The binder covered a mostly helical surface of coiled-coil-helix-coiled-coil-helix domain-containing protein 7 from Attini, where exposed leucines and aromatic rings lay among polar and positively charged side chains. An 87-residue minibinder, it met this surface mainly with its second and fifth helices and the loop at its C-terminal end.

Target sequence: MDTGRDSNVTQRTDITSRHPLRRNQETDNPCYKEHLMSLKCLNSDKPREACQPYFNNYKNCKDFWASVRHERKSKGIEPYLPPPEERAKIKTDFLNSR

Starting binder sequence: SLDFLYEIPGYNPYDPDFQIVADLLRLSGLSEDELRQAGILLVRLVNTKDKAERERIRNQIRAIAEKAGSKIIIKFLELDQDNFVAQ

This is the structural model for those sequences.
């Protein structure tokens, strides 16, 4: 096999390693778990209707965090997207205040 | 490899909708040429707010997916009618 994979494994990870520190999916996407559930359903044998609740859940999650960013921007509170460690409390406080 | 996405104008790897596009393409079963074509259209879809233009873009992606037999992309497009991936 003339792929050279055994000798080049470290070099291949260099390309992907350029982005891991700058691209943290949960940091950048507060709804990443919800999206993964949607993709998992799409990649299954289930009919599309069975996947609608996962898509709805992702859309609701996106709408919530968009409203949080909007309010923080209007108040000048940076970062507009709260850091991950604050997100659970912000969500819980919202649900309790409804 | 999906490194070609970084060459597409308007692709933002730090935006969650674009990460979703990358994951969808990785699972799609498309050939390299089909990935490039669909990738350009999916990036444009994320960046487009106009409803009529989004529908035209979805139809172009659907044509690629139907020709390739990519059921995951077809299912995605049926569910994206409510702008699942949009700014």
């Amino acid at each position: 096999m003339d792929t050279g994979r055994d000798s080049n494994v470290t070099q291949r990870t260099d390309i992907t390693s350029r982005h891991p520190l700058r691209r943290n999916q949960e940091t950048d996407n507060p709804c990443y778990k919800e999206h993964l559930m949607s993709l998992k359903c799409l990649n299954s044998d289930k009919p599309r209707e069975a996947c609608q609740p996962y898509f709805n859940n992702y859309k609701n999650c996106k709408d919530f965090w968009a409203s949080v960013r909007h309010e923080r921007k209007s108040k000048g509170i940076e970062p507009y997207l709260p850091p991950p460690e604050e997100r659970a409390k912000i969500k819980t406080d919202f649900l309790n205040s409804r | 490899s999906l490194d070609f996405l970084y060459e597409i104008p308007g692709y933002n790897p730090y935006d969650p909708d674009f990460q979703i596009v990358a994951d969808l393409l990785r699972l799609s079963g498309l050939s390299e040429d089909e990935l490039r074509q669909a990738g350009i259209l999916l990036v444009r879809l994320v960046n487009t707010k106009d409803k009529a233009e989004r529908e035209r873009i979805r139809n172009q992606i659907r044509a690629i997916a139907e020709k390739a037999g990519s059921k995951i992309i077809i299912k995605f497009l049926e569910l994206d009618q409510d702008n699942f991936v949009a700014q």

All structures and effects described here came from computational prediction, and none was measured.

Round 1 made three substitutions in the starting binder: Y14F, E78D and L79F. Y14 had rested against target R23, E78 had formed a salt bridge with target R48, and L79 had lain against target C51, Q52 and F55. Predicted affinity fell. In a shifted pose, F14 met target L21 and D28, F79 met target L42, R48, C51 and F55, and D78 only grazed R48. Binder D17 also lost its hydrogen bond to target Y58. The shorter aspartate probably reached the arginine poorly, though any of the three changes could have contributed.

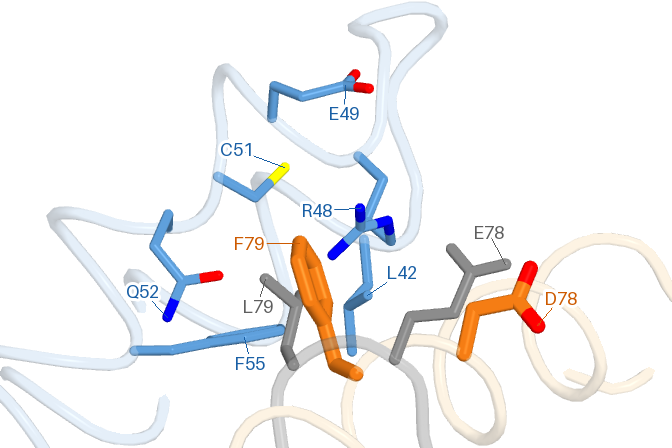
Binder L79F and E78D near target R48, C51, Q52 and F55, with old side chains in gray, new ones in orange and target residues in blue. The close-ups each come from a single predicted structure, whose polar contacts are dashed; the text goes by what most predictions agree on, which may be fewer bonds.

Round 2 paired L24S, at a helix 2 leucine that brushed target L39, with L79V, at the loop leucine beside target C51, Q52 and F55. The pair was predicted to be very harmful, and the binder could not be placed reliably. Both substitutions removed nonpolar surface, which may have left the target's hydrophobic side chains poorly covered.

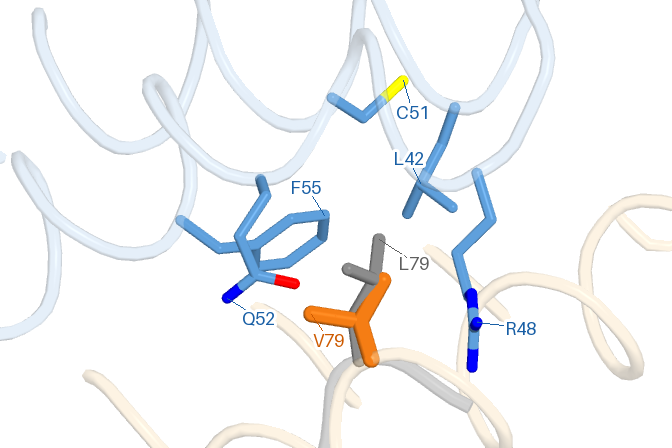
Binder L79V beside target L42, C51, Q52 and F55.

In round 3, I20K replaced the helix 2 isoleucine that lay against target H35 and Y58. Predicted affinity fell sharply. No dependable pose emerged, but a likely cost was putting a positive charge against those rings, close to target K62.

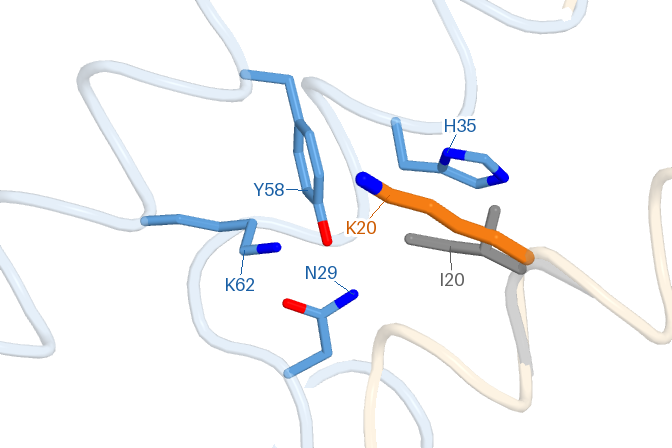
Binder I20K, overlaid on the earlier pose, with target H35, Y58 and K62.

Round 4 tested I72W in helix 5, where the isoleucine touched target L42 and N43. The substitution was predicted to be strongly harmful and left the arrangement of the complex uncertain. Since tryptophan is also hydrophobic, its bulk and flat shape were the more plausible problem.

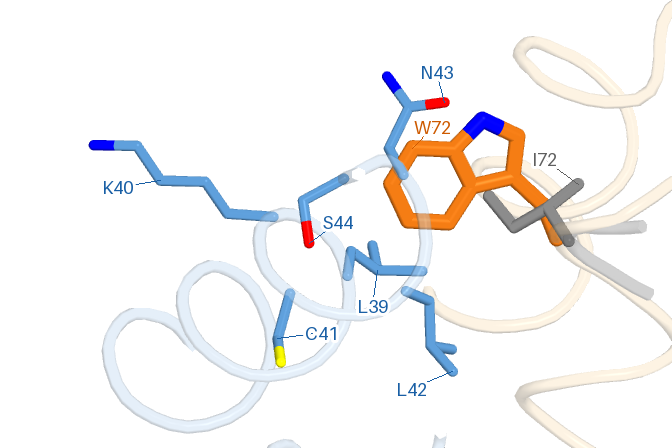
Binder I72W, overlaid on the earlier pose, with target L39, L42 and N43.

Round 5 combined L79E and F84V in the binder's terminal loop. L79 had touched target C51, Q52 and F55, while F84 had leaned on target F55 and Y58 and hydrogen-bonded through its backbone to target K62. A large fall in predicted affinity followed, with no trustworthy pose. Adding a charge and removing a ring may together have spoiled the nonpolar cover over target F55.

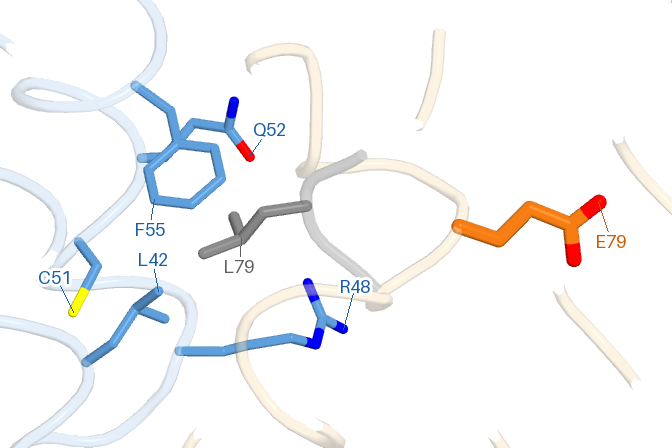
Binder L79E, overlaid on the earlier pose, with target R48, C51, Q52 and F55.

The substitution in round 6 was D17Y. This helix 2 aspartate had made a hydrogen bond to target Y58 and a salt bridge with target K62. Predicted affinity fell steeply, and the new contacts could not be assigned. A compact carboxylate can accept a hydrogen bond while pairing with a lysine, a double role that a large, neutral tyrosine presumably could not fill.

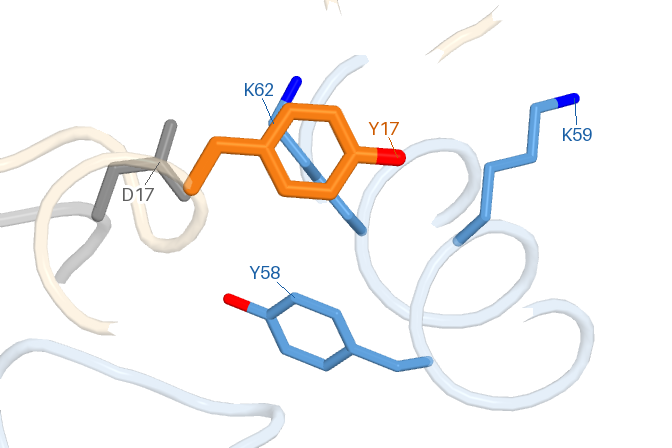
Binder D17Y beside target Y58, K59 and K62.

Round 7 introduced Y6Q and F76K. In helix 1, Y6 had only skimmed target H19, whereas F76 in helix 5 had pressed against target L42 and F55. Together they were predicted to be very harmful, and no pose was convincing. A lysine facing two hydrophobic side chains was the likelier cause, although it was not tested alone. The starting design was still the running best.

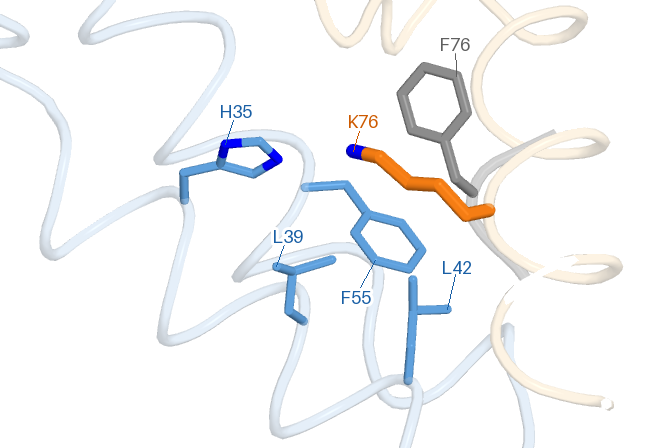
Binder F76K among target H35, L39, L42 and F55.

Round 8 brought together Y14D, I20Y and A22L. Y14 had contacted target R23, I20 had lain against target H35 and Y58, and A22 had lacked a consistent partner. Predicted affinity rose, and this design became the running best. Y20 kept the isoleucine's partners, extended to target S38 and L39, and hydrogen-bonded to S38. L22 lightly touched target R22, while D14 made no lasting contact. Tyrosine seemed to suit this partly polar site by offering both a ring and a hydroxyl, but its share of the gain was not isolated.

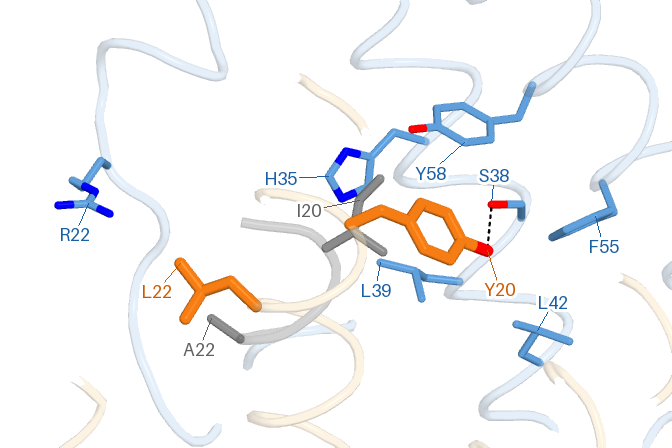
Binder I20Y and A22L with target R22, H35, S38, L39 and Y58.

Round 9 added G29W to that design, at a loop glycine with no regular contact with the target. Predicted affinity fell a long way, and the binder's position became uncertain. The contacts did not explain this; the loop may have needed glycine's backbone freedom or lacked room for a large ring.

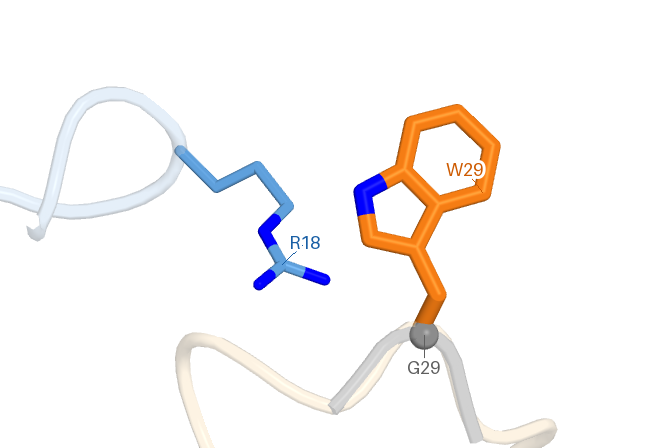
Binder G29W, overlaid on the earlier pose, with target R18.

Round 10 made D23T and K75T. D23 had hydrogen-bonded to target H35 and touched target L39, while K75 had lain along target L42 and hydrogen-bonded to the target backbone at L42, S44 and K46. The pair was predicted to be harmful. T23 still touched L39 and T75 met target L42 and R48, but those hydrogen bonds were gone. The pose also moved, and binder Y20 and N83 lost their packing against target S38 and F55, respectively. Lysine's long, charged side chain suits the free carbonyls at the end of a helix, and threonine was probably too short to stand in for it.

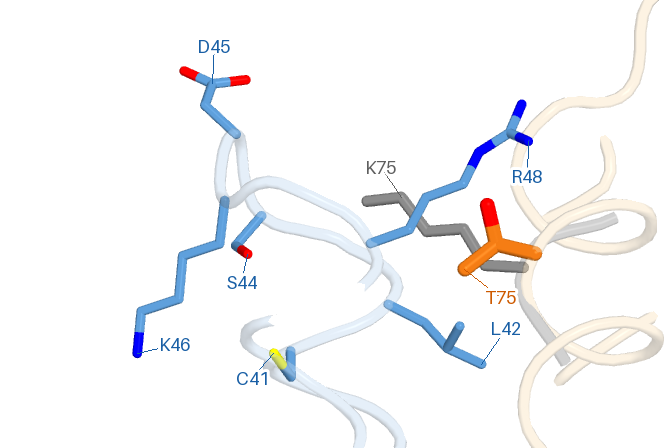
Binder K75T near target L42, S44, K46 and R48.

In round 11 the substitutions were S28Y, E78Y and L79I. S28 had no settled target partner, E78 held the salt bridge to target R48, and L79 sat among target L42, R48, C51, Q52 and F55. Predicted affinity fell heavily, leaving no reliable structure to inspect. Loss of the charge pair was one possible cause, alongside the bulk of the tyrosines and the different branching of isoleucine.

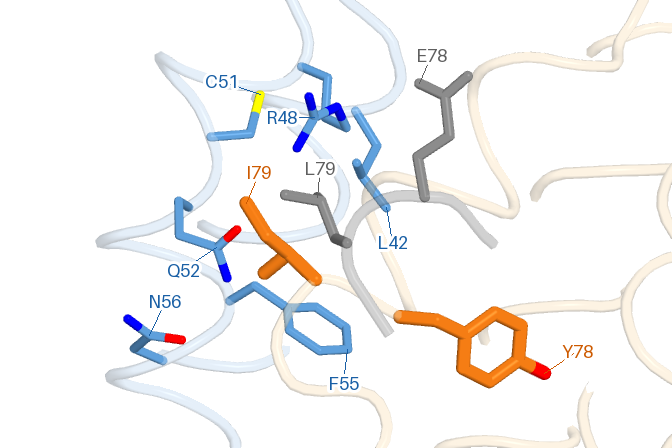
Binder L79I and E78Y, overlaid on the earlier pose, with target L42, R48, Q52 and F55.

Round 12 applied Y6V and D14Y to the design from round 8, the latter restoring the original tyrosine. Y6 had been in glancing contact with target R22, and D14 had no stable partner. The combination was predicted to be helpful and became the running best. As the pose shifted, V6 settled against target L21 and Y14 against target T10 and R23. Binder P13 also gained target P20 and R23, and binder L27 reached target N43. Better packing against the target's N-terminal region may have accounted for the rise, though neither substitution could be credited separately.

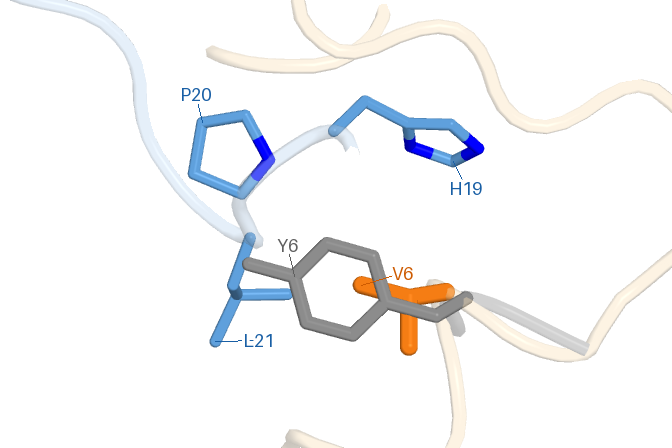
Binder Y6V near target H19, P20 and L21, with the old binder overlaid on the new pose.

Round 13 tried D23E with L79P. By then D23 formed a salt bridge with target R22, hydrogen-bonded to target H35 and touched target L39, and L79 contacted target R48, C51, Q52 and F55. Predicted affinity fell. E23 retained R22 and L39 but lost the bond to H35, P79 reached only R48, and binder F76 came away from target F55. Proline was probably too compact and constrained to fill the site, and the longer acid may have been poorly aligned with the histidine.

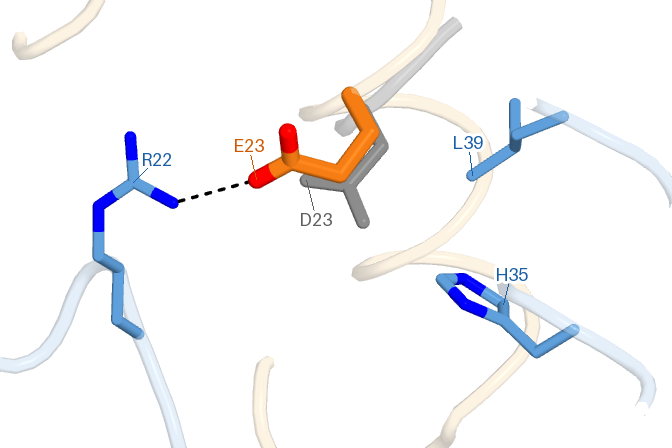
Binder D23E beside target R22, H35 and L39.

Round 14 made the single substitution L79M at the leucine facing target R48, C51, Q52 and F55. Predicted affinity rose, and methionine was carried forward in the running best. M79 kept all those partners and added target L42. Elsewhere, binder P16 and D17 gained backbone hydrogen bonds to target Y58, and P16 moved from target N29 to K62, while binder D23 and L27 lost touch with target L39 and N43, respectively. A flexible, unbranched hydrophobic chain likely fitted the site more closely and let the rest of the interface adjust.

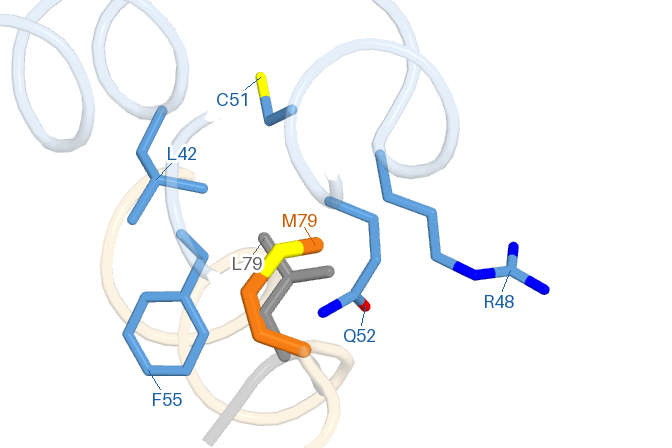
Binder L79M among target L42, R48, C51, Q52 and F55.

Round 15 changed the terminal loop with D80S and V85L. Both old residues had made backbone hydrogen bonds, D80 to target Q52 and K59, and V85 to target K62. These substitutions were predicted to be harmful. The bonds disappeared, with S80 now against target F55 and L85 scarcely reaching K62. Binder P16 and D17 lost their recent gains, while binder D23 and L27 recovered their earlier contacts. The side chains had perhaps helped to shape the loop so that its backbone could bond to the target.

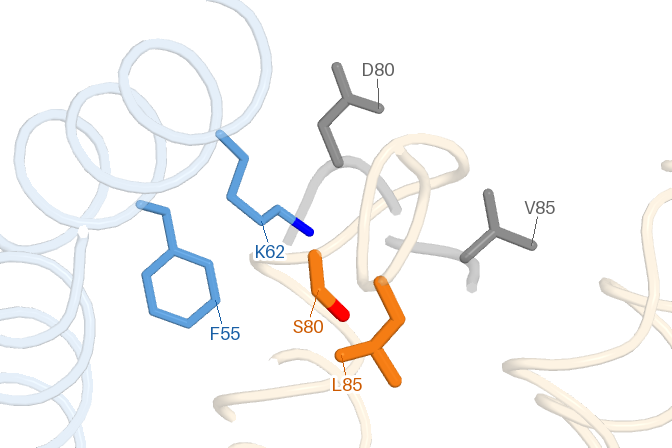
Binder D80S and V85L near target F55 and K62, with the old binder overlaid on the new pose.

In round 16, Y11E replaced a loop tyrosine that rested on target L21. Predicted affinity fell. E11 found no consistent partner, and binder P16 and D17 lost their backbone bonds to target Y58, as well as the P16 contact with target K62. In exchange, binder D23 touched target L39 and the backbone of binder F84 bonded to K62. A charged glutamate was probably a poor replacement for a ring lying on a leucine.

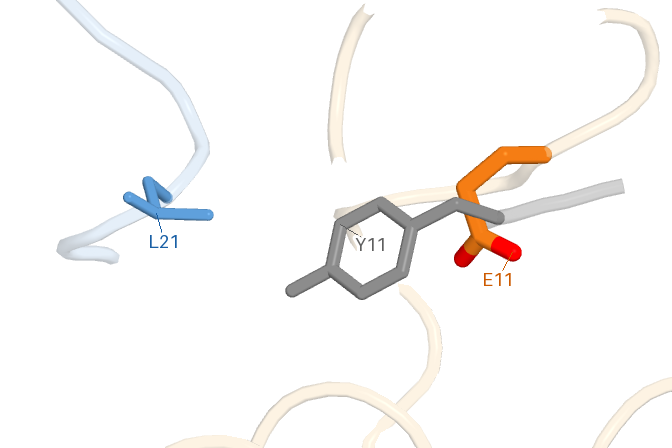
Binder Y11E beside target L21.

The best design overall came from round 14. It differed from the start by Y6V, I20Y, A22L and L79M, its predicted affinity was much higher, and its interface was modelled with confidence.

Final binder sequence: SLDFLVEIPGYNPYDPDFQYVLDLLRLSGLSEDELRQAGILLVRLVNTKDKAERERIRNQIRAIAEKAGSKIIIKFLEMDQDNFVAQ

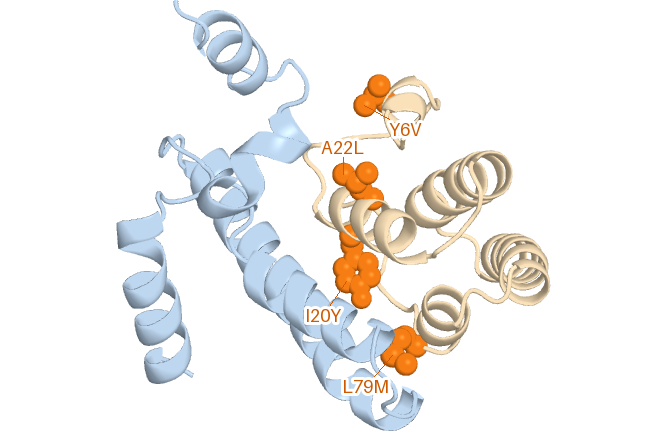
The final complex, with the target in pale blue, the binder in pale orange and the side chains that differ from the start as orange spheres.

The predictions favored a binder that covered target L39, L42, F55 and Y58 with well-fitted hydrophobic side chains. On the binder, that meant leucine at 24, isoleucine at 72, phenylalanines at 76 and 84, flexible methionine at 79, and a tyrosine at 20 that could also hydrogen-bond to target S38. Binder Y11 and L22 covered target L21. Of the retained substitutions, only L79M was predicted to be helpful in a test of its own.

Around that center, the predictions favored polar side chains of suitable charge and reach: binder D17 for target Y58 and K62, D23 for target H35, E78 for target R48, and K75 for the target backbone around L42. They also favored keeping binder G29, and the terminal loop whose backbone bonded to target Q52, K59 and K62. They disfavored charge at binder positions 11 and 20 and large rings at 17, 29 and 72. On the less direct evidence of combined substitutions, they also weighed against charge at 76 or 79 and shorter side chains at 75, 78 and 79.